# Tuning a minibinder against Streptomyces GrpE

The starting design is a 66-residue minibinder that rests two helices against a patch of strands and loops on Streptomyces GrpE, the nucleotide exchange factor for the chaperone DnaK. All structures and binding changes here come from computation, with nothing measured in the lab.

Target sequence: MAGTRAPGETVRAELAERTADLQRVKAEYDNYRKRVRRDRLAVREVAVANVLRELLPVLDAVERACAHEPPTPGLREIAETLDARTGALGLVAFGAVGDPFDPARHEALAHEVSATAARPVCTAVLRPGYRVGDQLLRPACVEVTGPR

Starting binder: METVRLRFEKSKNPEEQRINYRGIREKLKLLYEDGLISFEEAVKLQRKFFEAAERLEDLEVEVELR

This is the structural model for those sequences.
Amino acid sequence: MAGTRAPGETVRAELAERTADLQRVKAEYDNYRKRVRRDRLAVREVAVANVLRELLPVLDAVERACAHEPPTPGLREIAETLDARTGALGLVAFGAVGDPFDPARHEALAHEVSATAARPVCTAVLRPGYRVGDQLLRPACVEVTGPR
Amino acid sequence: METVRLRFEKSKNPEEQRINYRGIREKLKLLYEDGLISFEEAVKLQRKFFEAAERLEDLEVEVELR
């Protein structure tokens, strides 16, 4: 059985307990804030990717307009600005002639076998691929030539 | 001989469909880079799974490893 304590000992014991309580609550709050931040970042990344994915047909249309005729100065500025703004959001285009074939990023719509090919490479790019960070928005559509 | 089973499951949720299809493409990349399937096998399998994804159909293929 605990005997009578001096008033100062009781106050110090209570202060220590309240201090531990505050430290525990702070740690729980800090963990909560980290979790909320992580969840918000993940949601933002998905949302950005979804919006950019819906814009890919617009990017394709602009590219077609620029590729078939010399673009007007206005069209060129639109294309450059669109590229800059989507790039600032993390959009990365890929898929070029000469790229090594990558089944994860390239969709080979046609292929040829060549006895002289050292390794499979993209020989035509029918449509560029796009990604945001590690998130693939769409594969590049390519033709590939490789060894048997 | 050793085989691996490649399985694509369709989903009515567009996000899940894209994730499932990406999983197949990543597995094909690993098999190809490790030399376990040839370039032509990788392209053939990719076409099969691309068509299944476009048609919203399940597909399972047993692949013989080199």

On the binder's first helix, R25 hydrogen bonds to the target backbone, K29 forms a salt bridge with target D102, and Y32 lies against target P103 and P120. On the second, F39 and V43 cover a largely nonpolar surface around target F101 and H111, while Q46 and R47 hydrogen bond to more backbone. Each variant is compared with the parent sequence, meaning the best design so far.

## 1. R47L

Honestly, the R47L mutant looks like a step backward in the prediction. In the parent sequence, R47 reaches from helix 2 to hydrogen bond with the backbone of target L109. Leucine's side chain cannot do that, and it also removes a surface charge. The variant has no reliably modelled placement, so which change matters is unclear.

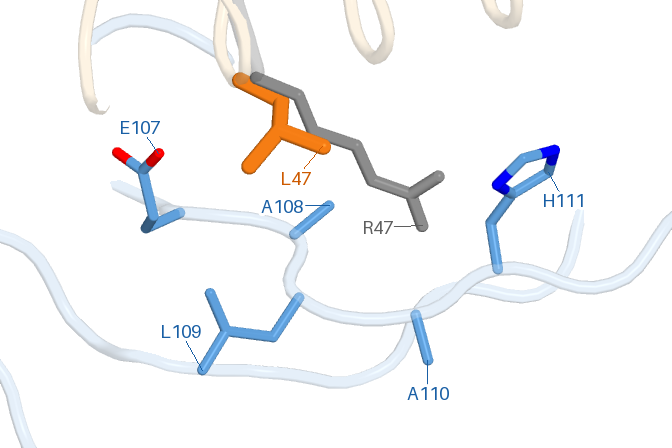
R47L laid onto the parent's pose near target E107 to H111, with the old side chain gray, the new one orange and target residues blue. Throughout, dashed lines are the polar contacts of just the one model drawn; the description keeps to bonds found in a majority of the models.

## 2. R25T and Q46K

For the variant combining R25T and Q46K, the computed verdict is detrimental. Binder R25 hydrogen bonds to the backbone of target P103, A104 and H106, and binder Q46 to that of P103, H106 and A108. With both replaced, no convincing complex emerges, and the blame cannot be divided between them.

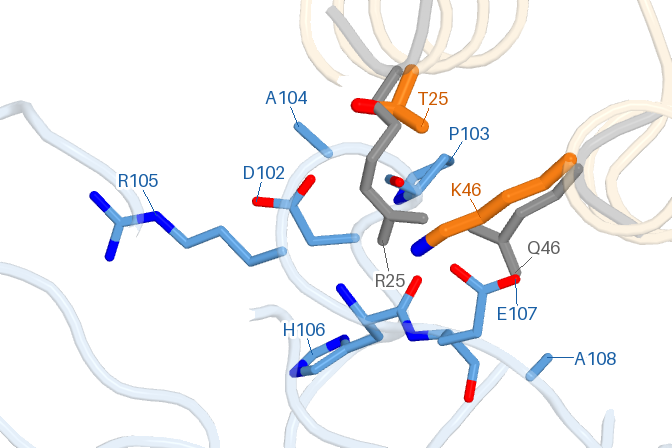
R25T and Q46K laid onto the parent's pose, beside target D102 to A108.

## 3. L28M

In silico, the L28M variant's affinity declines relative to the parent sequence. L28, on helix 1, only grazes target P103, yet methionine leaves the binder's position uncertain. Such a slight contact does not explain the loss.

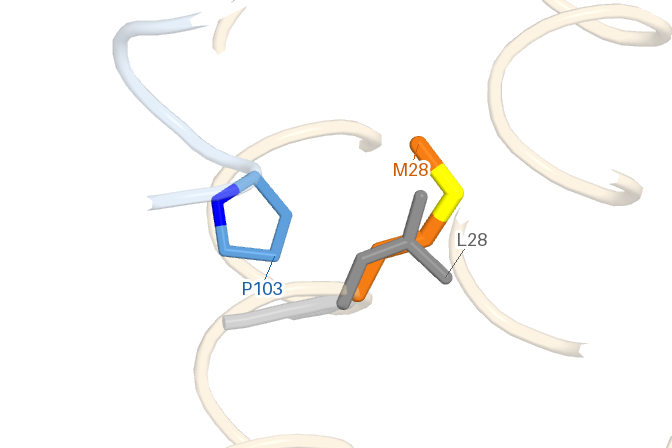
L28M beside target P103.

## 4. V43R

The predicted binding outlook for V43R is likely negative. V43 sits on helix 2 against target F101, A108 and H111, and the mutant finds no dependable docking position. Arginine is probably too long and too charged for a space that suits a compact, nonpolar side chain.

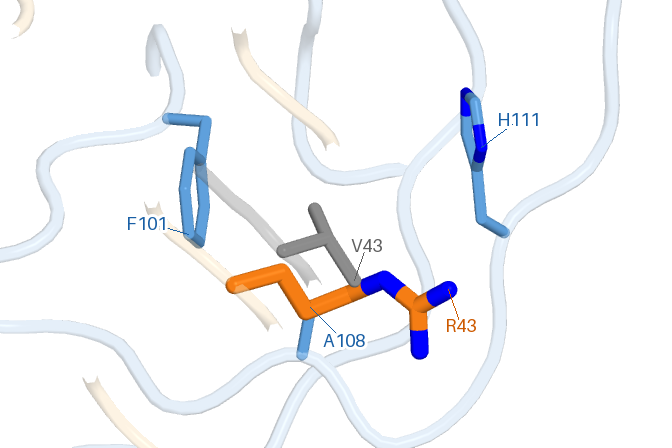
V43R with target F101, A108 and H111.

## 5. R25E

R25E goes down as probably a worse binder, by prediction. Glutamate cannot donate the hydrogen bonds that arginine makes to the target backbone, and it brings negative charge toward the loop carrying target D102. Either could contribute, though the modelled complex is too uncertain to tell.

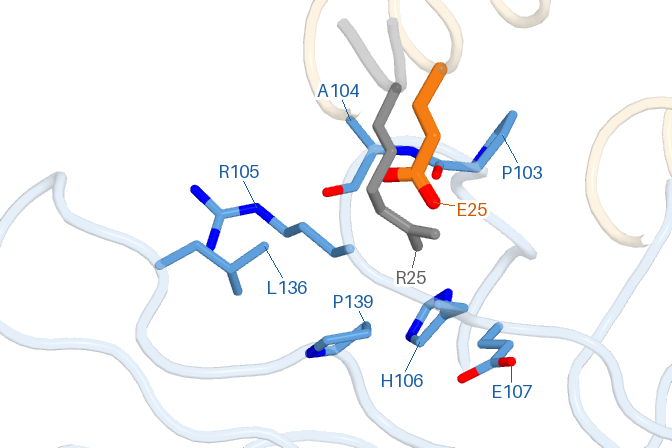
R25E with target P103 to E107, L136 and P139.

## 6. E15S

Honestly, the modelled E15S mutant looks like a wash. E15, on helix 1, only brushes target N50 and Q135, and serine makes no lasting contact. Binder R47 also loses its hydrogen bond to target L109 at no evident cost, suggesting that this bond alone does not explain R47L. The parent sequence stays unchanged.

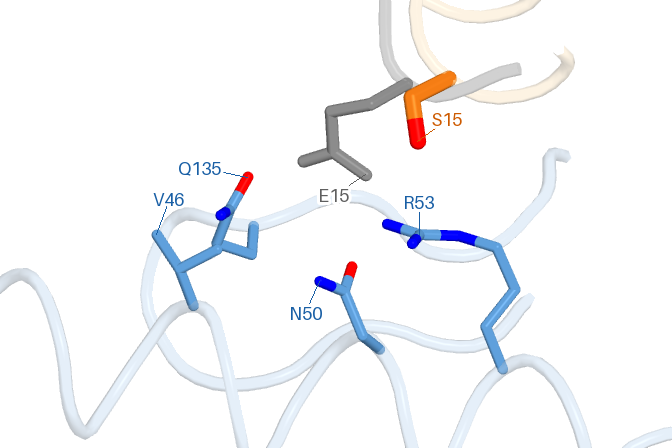
E15S with target V46, N50, R53 and Q135.

## 7. K29H

The computed verdict on K29H is detrimental. K29 extends from helix 1 along target D102 and A104, pairing its positive charge with the aspartate. Histidine is shorter and mostly neutral, so it probably gives up that salt bridge, although the variant cannot be placed well enough to check.

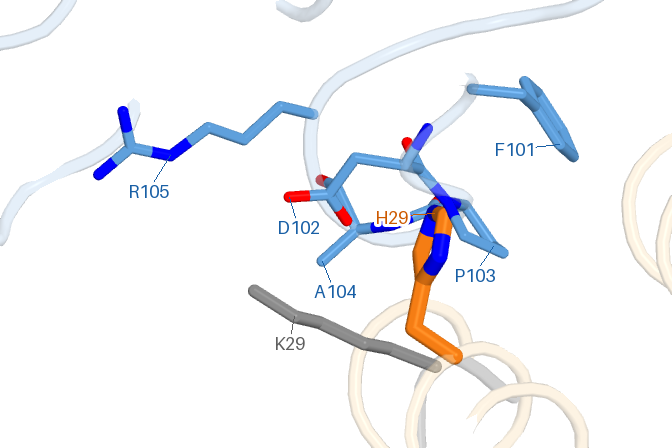
K29H laid onto the parent's pose, beside target F101 to R105.

## 8. R25M

In silico, the R25M variant's affinity improves over the parent sequence. Arginine's backbone hydrogen bonds disappear, as does its packing against target A104 and P139, and methionine only skims P103 and A104. Binder Y32 also loses its contact with target P103.

These losses do not explain a gain. One possibility is that pulling a charged group partly out of water costs more here than its hydrogen bonds repay, a cost methionine avoids. R25M is carried forward.

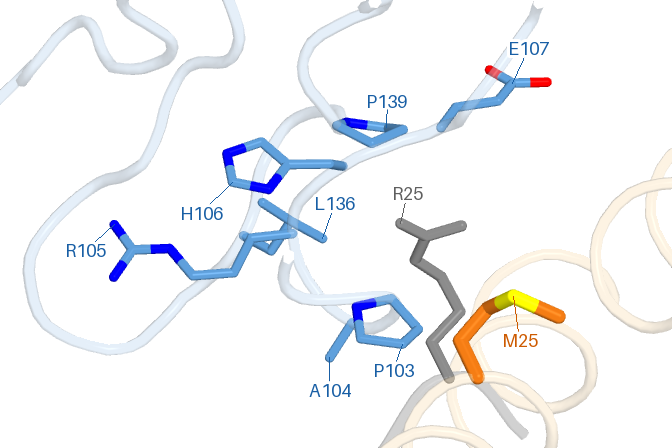
R25M with target P103 to E107, L136 and P139.

## 9. L28M alongside M25

With M25 now in place, the predicted outlook for L28M is likely negative. Leucine and methionine both make only glancing contact with target P103, so the interface offers no explanation. Since the mutation loses in both backgrounds, leucine may be better at supporting the binder's own fold.

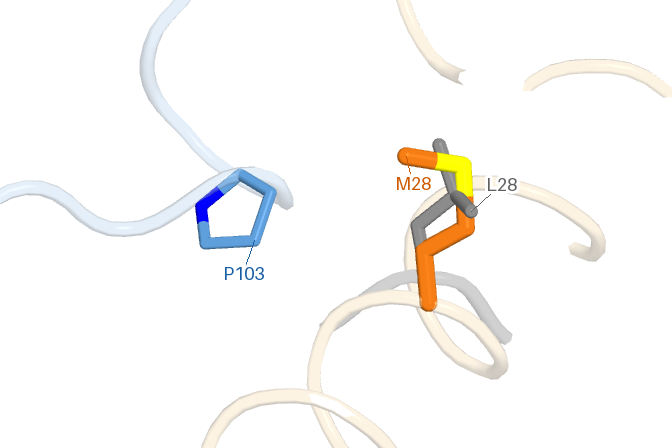
L28M next to target P103.

## 10. M25K

M25K is marked as probably a far worse binder in the prediction. Methionine's light touch on target P103 and A104 gives way to a complex with no settled arrangement. Arginine, glutamate and lysine all trail methionine here, which suggests that the site disfavors charge of either sign.

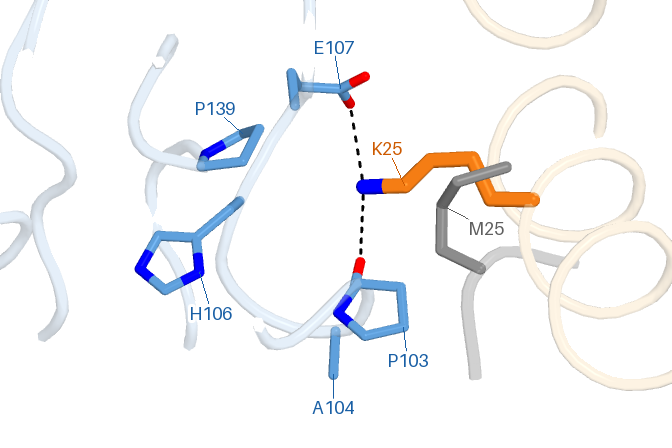
M25K with target P103, A104, H106, E107 and P139.

## 11. F39Q

Frankly, the F39Q mutant looks like a big step backward in predicted binding. The F39 ring, on helix 2, nestles among target F101, H111, P120, V144 and G146. With glutamine, the binder has no trustworthy placement. A flexible, polar amide is probably a poor substitute for that broad nonpolar face.

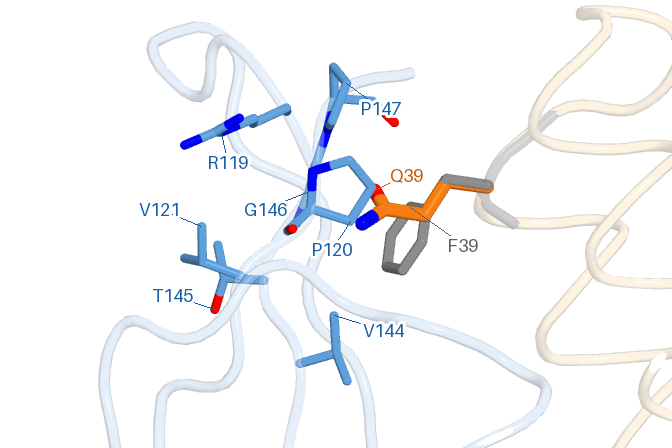
F39Q laid onto the parent's pose, near target R119 to V121 and V144 to P147.

## 12. F39M

For F39M, the computed verdict is strongly detrimental. Methionine keeps the position nonpolar, yet this variant also fails to dock convincingly. Hydrophobicity alone seems insufficient, and the surface around target H111 and P120 may need the flat, rigid shape of a ring.

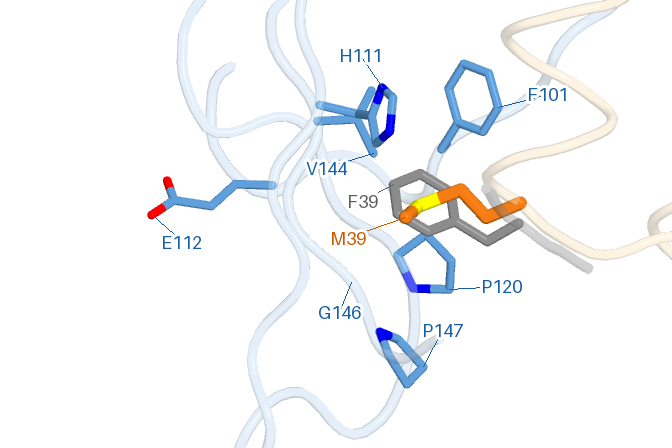
F39M with target F101, H111, P120, V144 and G146.

## 13. K29Y

In silico, the K29Y variant's affinity falls far below that of the parent sequence. In the parent, K29 lies against target D102, P103 and A104 and keeps its salt bridge to D102. Tyrosine leaves the binding geometry unresolved. Together with K29H, this points to a need for lysine's charge, its slender reach, or both.

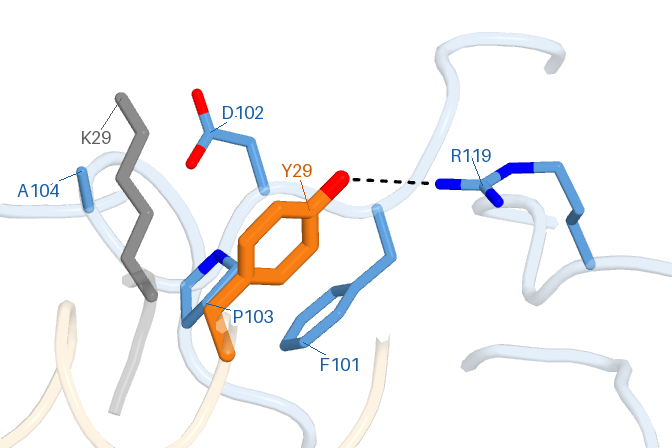
K29Y with target F101 to A104 and R119.

## 14. E40Q and F50N

The predicted binding outlook for E40Q with F50N is very likely positive, and the gain is large. Both positions lie on helix 2. Q40 rests against target V113 as glutamate did, while binder N50 hydrogen bonds to target E107, which phenylalanine merely leaned on. Elsewhere, binder Y32 regains target P103, and binder F39 loses target F101.

An amide is plausibly a better neighbor for a carboxylate than a nonpolar ring is, and removing the charge at binder position 40 may also help. Neither mutation is tested alone, so the credit belongs to the pair. Both are carried forward.

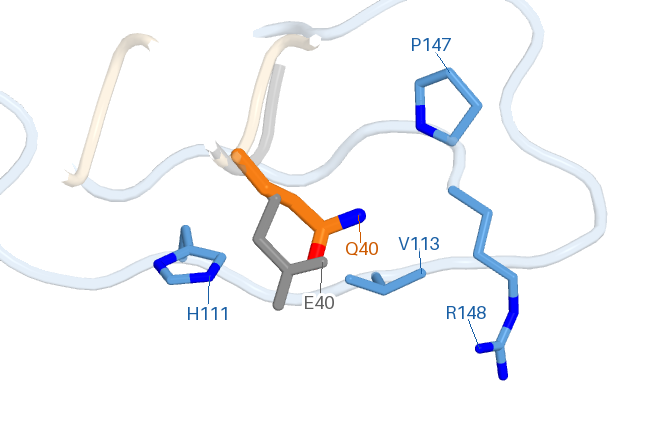
E40Q with target H111, V113, P147 and R148.

## 15. F39W

F39W goes down as probably a better binder, by prediction. Tryptophan keeps the contacts with target H111, P120, V144 and G146, and it also reaches P147, both touching it and hydrogen bonding to its backbone. The larger ring system and its NH donor probably account for the gain, which comes even though binder Q40 loses contact with target V113. F39W joins the parent sequence.

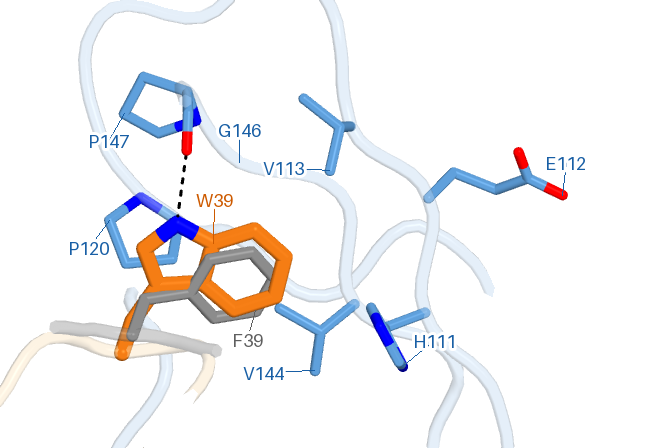
F39W with target H111, V113, P120, V144, G146 and P147.

## 16. R22W and W39L

Honestly, the mutant carrying R22W and W39L looks like a large step backward in the prediction. On helix 1, R22 touches target L136, and tryptophan extends that contact to A104 and P139. L39 picks up target F101 but gives up V144 and the hydrogen bond to P147. Other binder residues shift too: K29 trades target A104 for P103, Y32 loses target P103, and V43 loses target F101.

Removing the ring at position 39 is a plausible cause, given F39Q and F39M, but R22W may contribute. Neither mutation is kept.

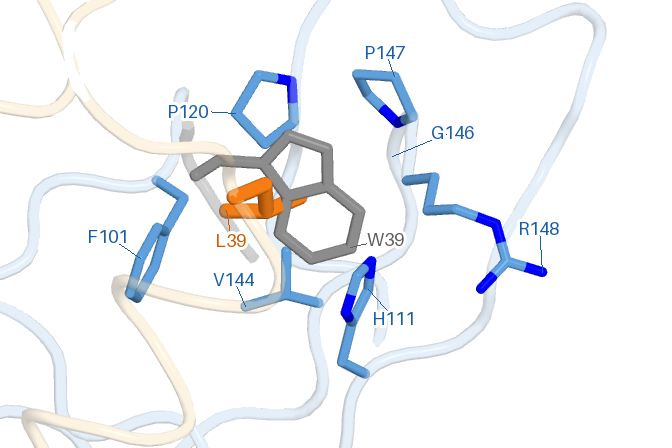
W39L with target F101, H111, P120, V144 and G146 to R148.

## The final design

The best design carries R25M, F39W, E40Q and F50N. It is predicted to bind far better than the starting design, and its interface is modelled with confidence.

Final binder: METVRLRFEKSKNPEEQRINYRGIMEKLKLLYEDGLISWQEAVKLQRKFNEAAERLEDLEVEVELR

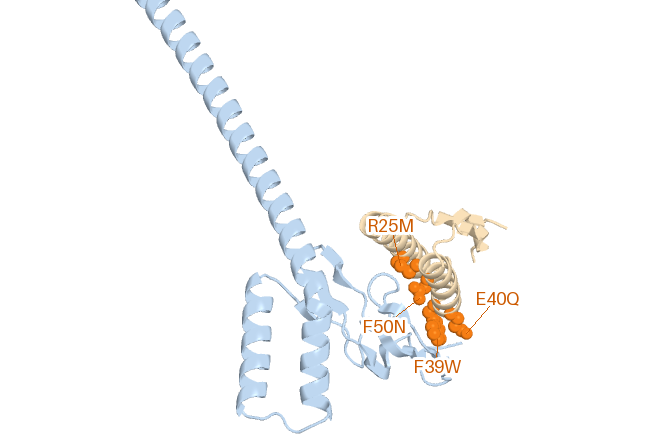
The whole final complex, with the target pale blue, the binder pale orange and side chains that differ from the start as orange spheres.

## What this target wants from a binder

The predictions favor a large aromatic side chain at binder position 39, facing target H111, P120 and V144. Tryptophan, which also bonds to the backbone of target P147, does best among those tried. They favor lysine at 29 opposite target D102, and a compact nonpolar residue such as valine at 43 against target F101 and A108.

Amides appear well suited to the stretch around target E107. Binder Q46 holds the neighboring backbone and binder N50 bonds to E107 itself, although neither position is varied alone. Binder Y32 rests on the target's prolines, with no alternative tested. Methionine at 25 and leucine at 28 are preferred despite making little contact.

The predictions argue against charge at binder position 25, a long charged side chain at 43, rings in place of K29, leucine in place of R47, and losing the aromatic ring at 39.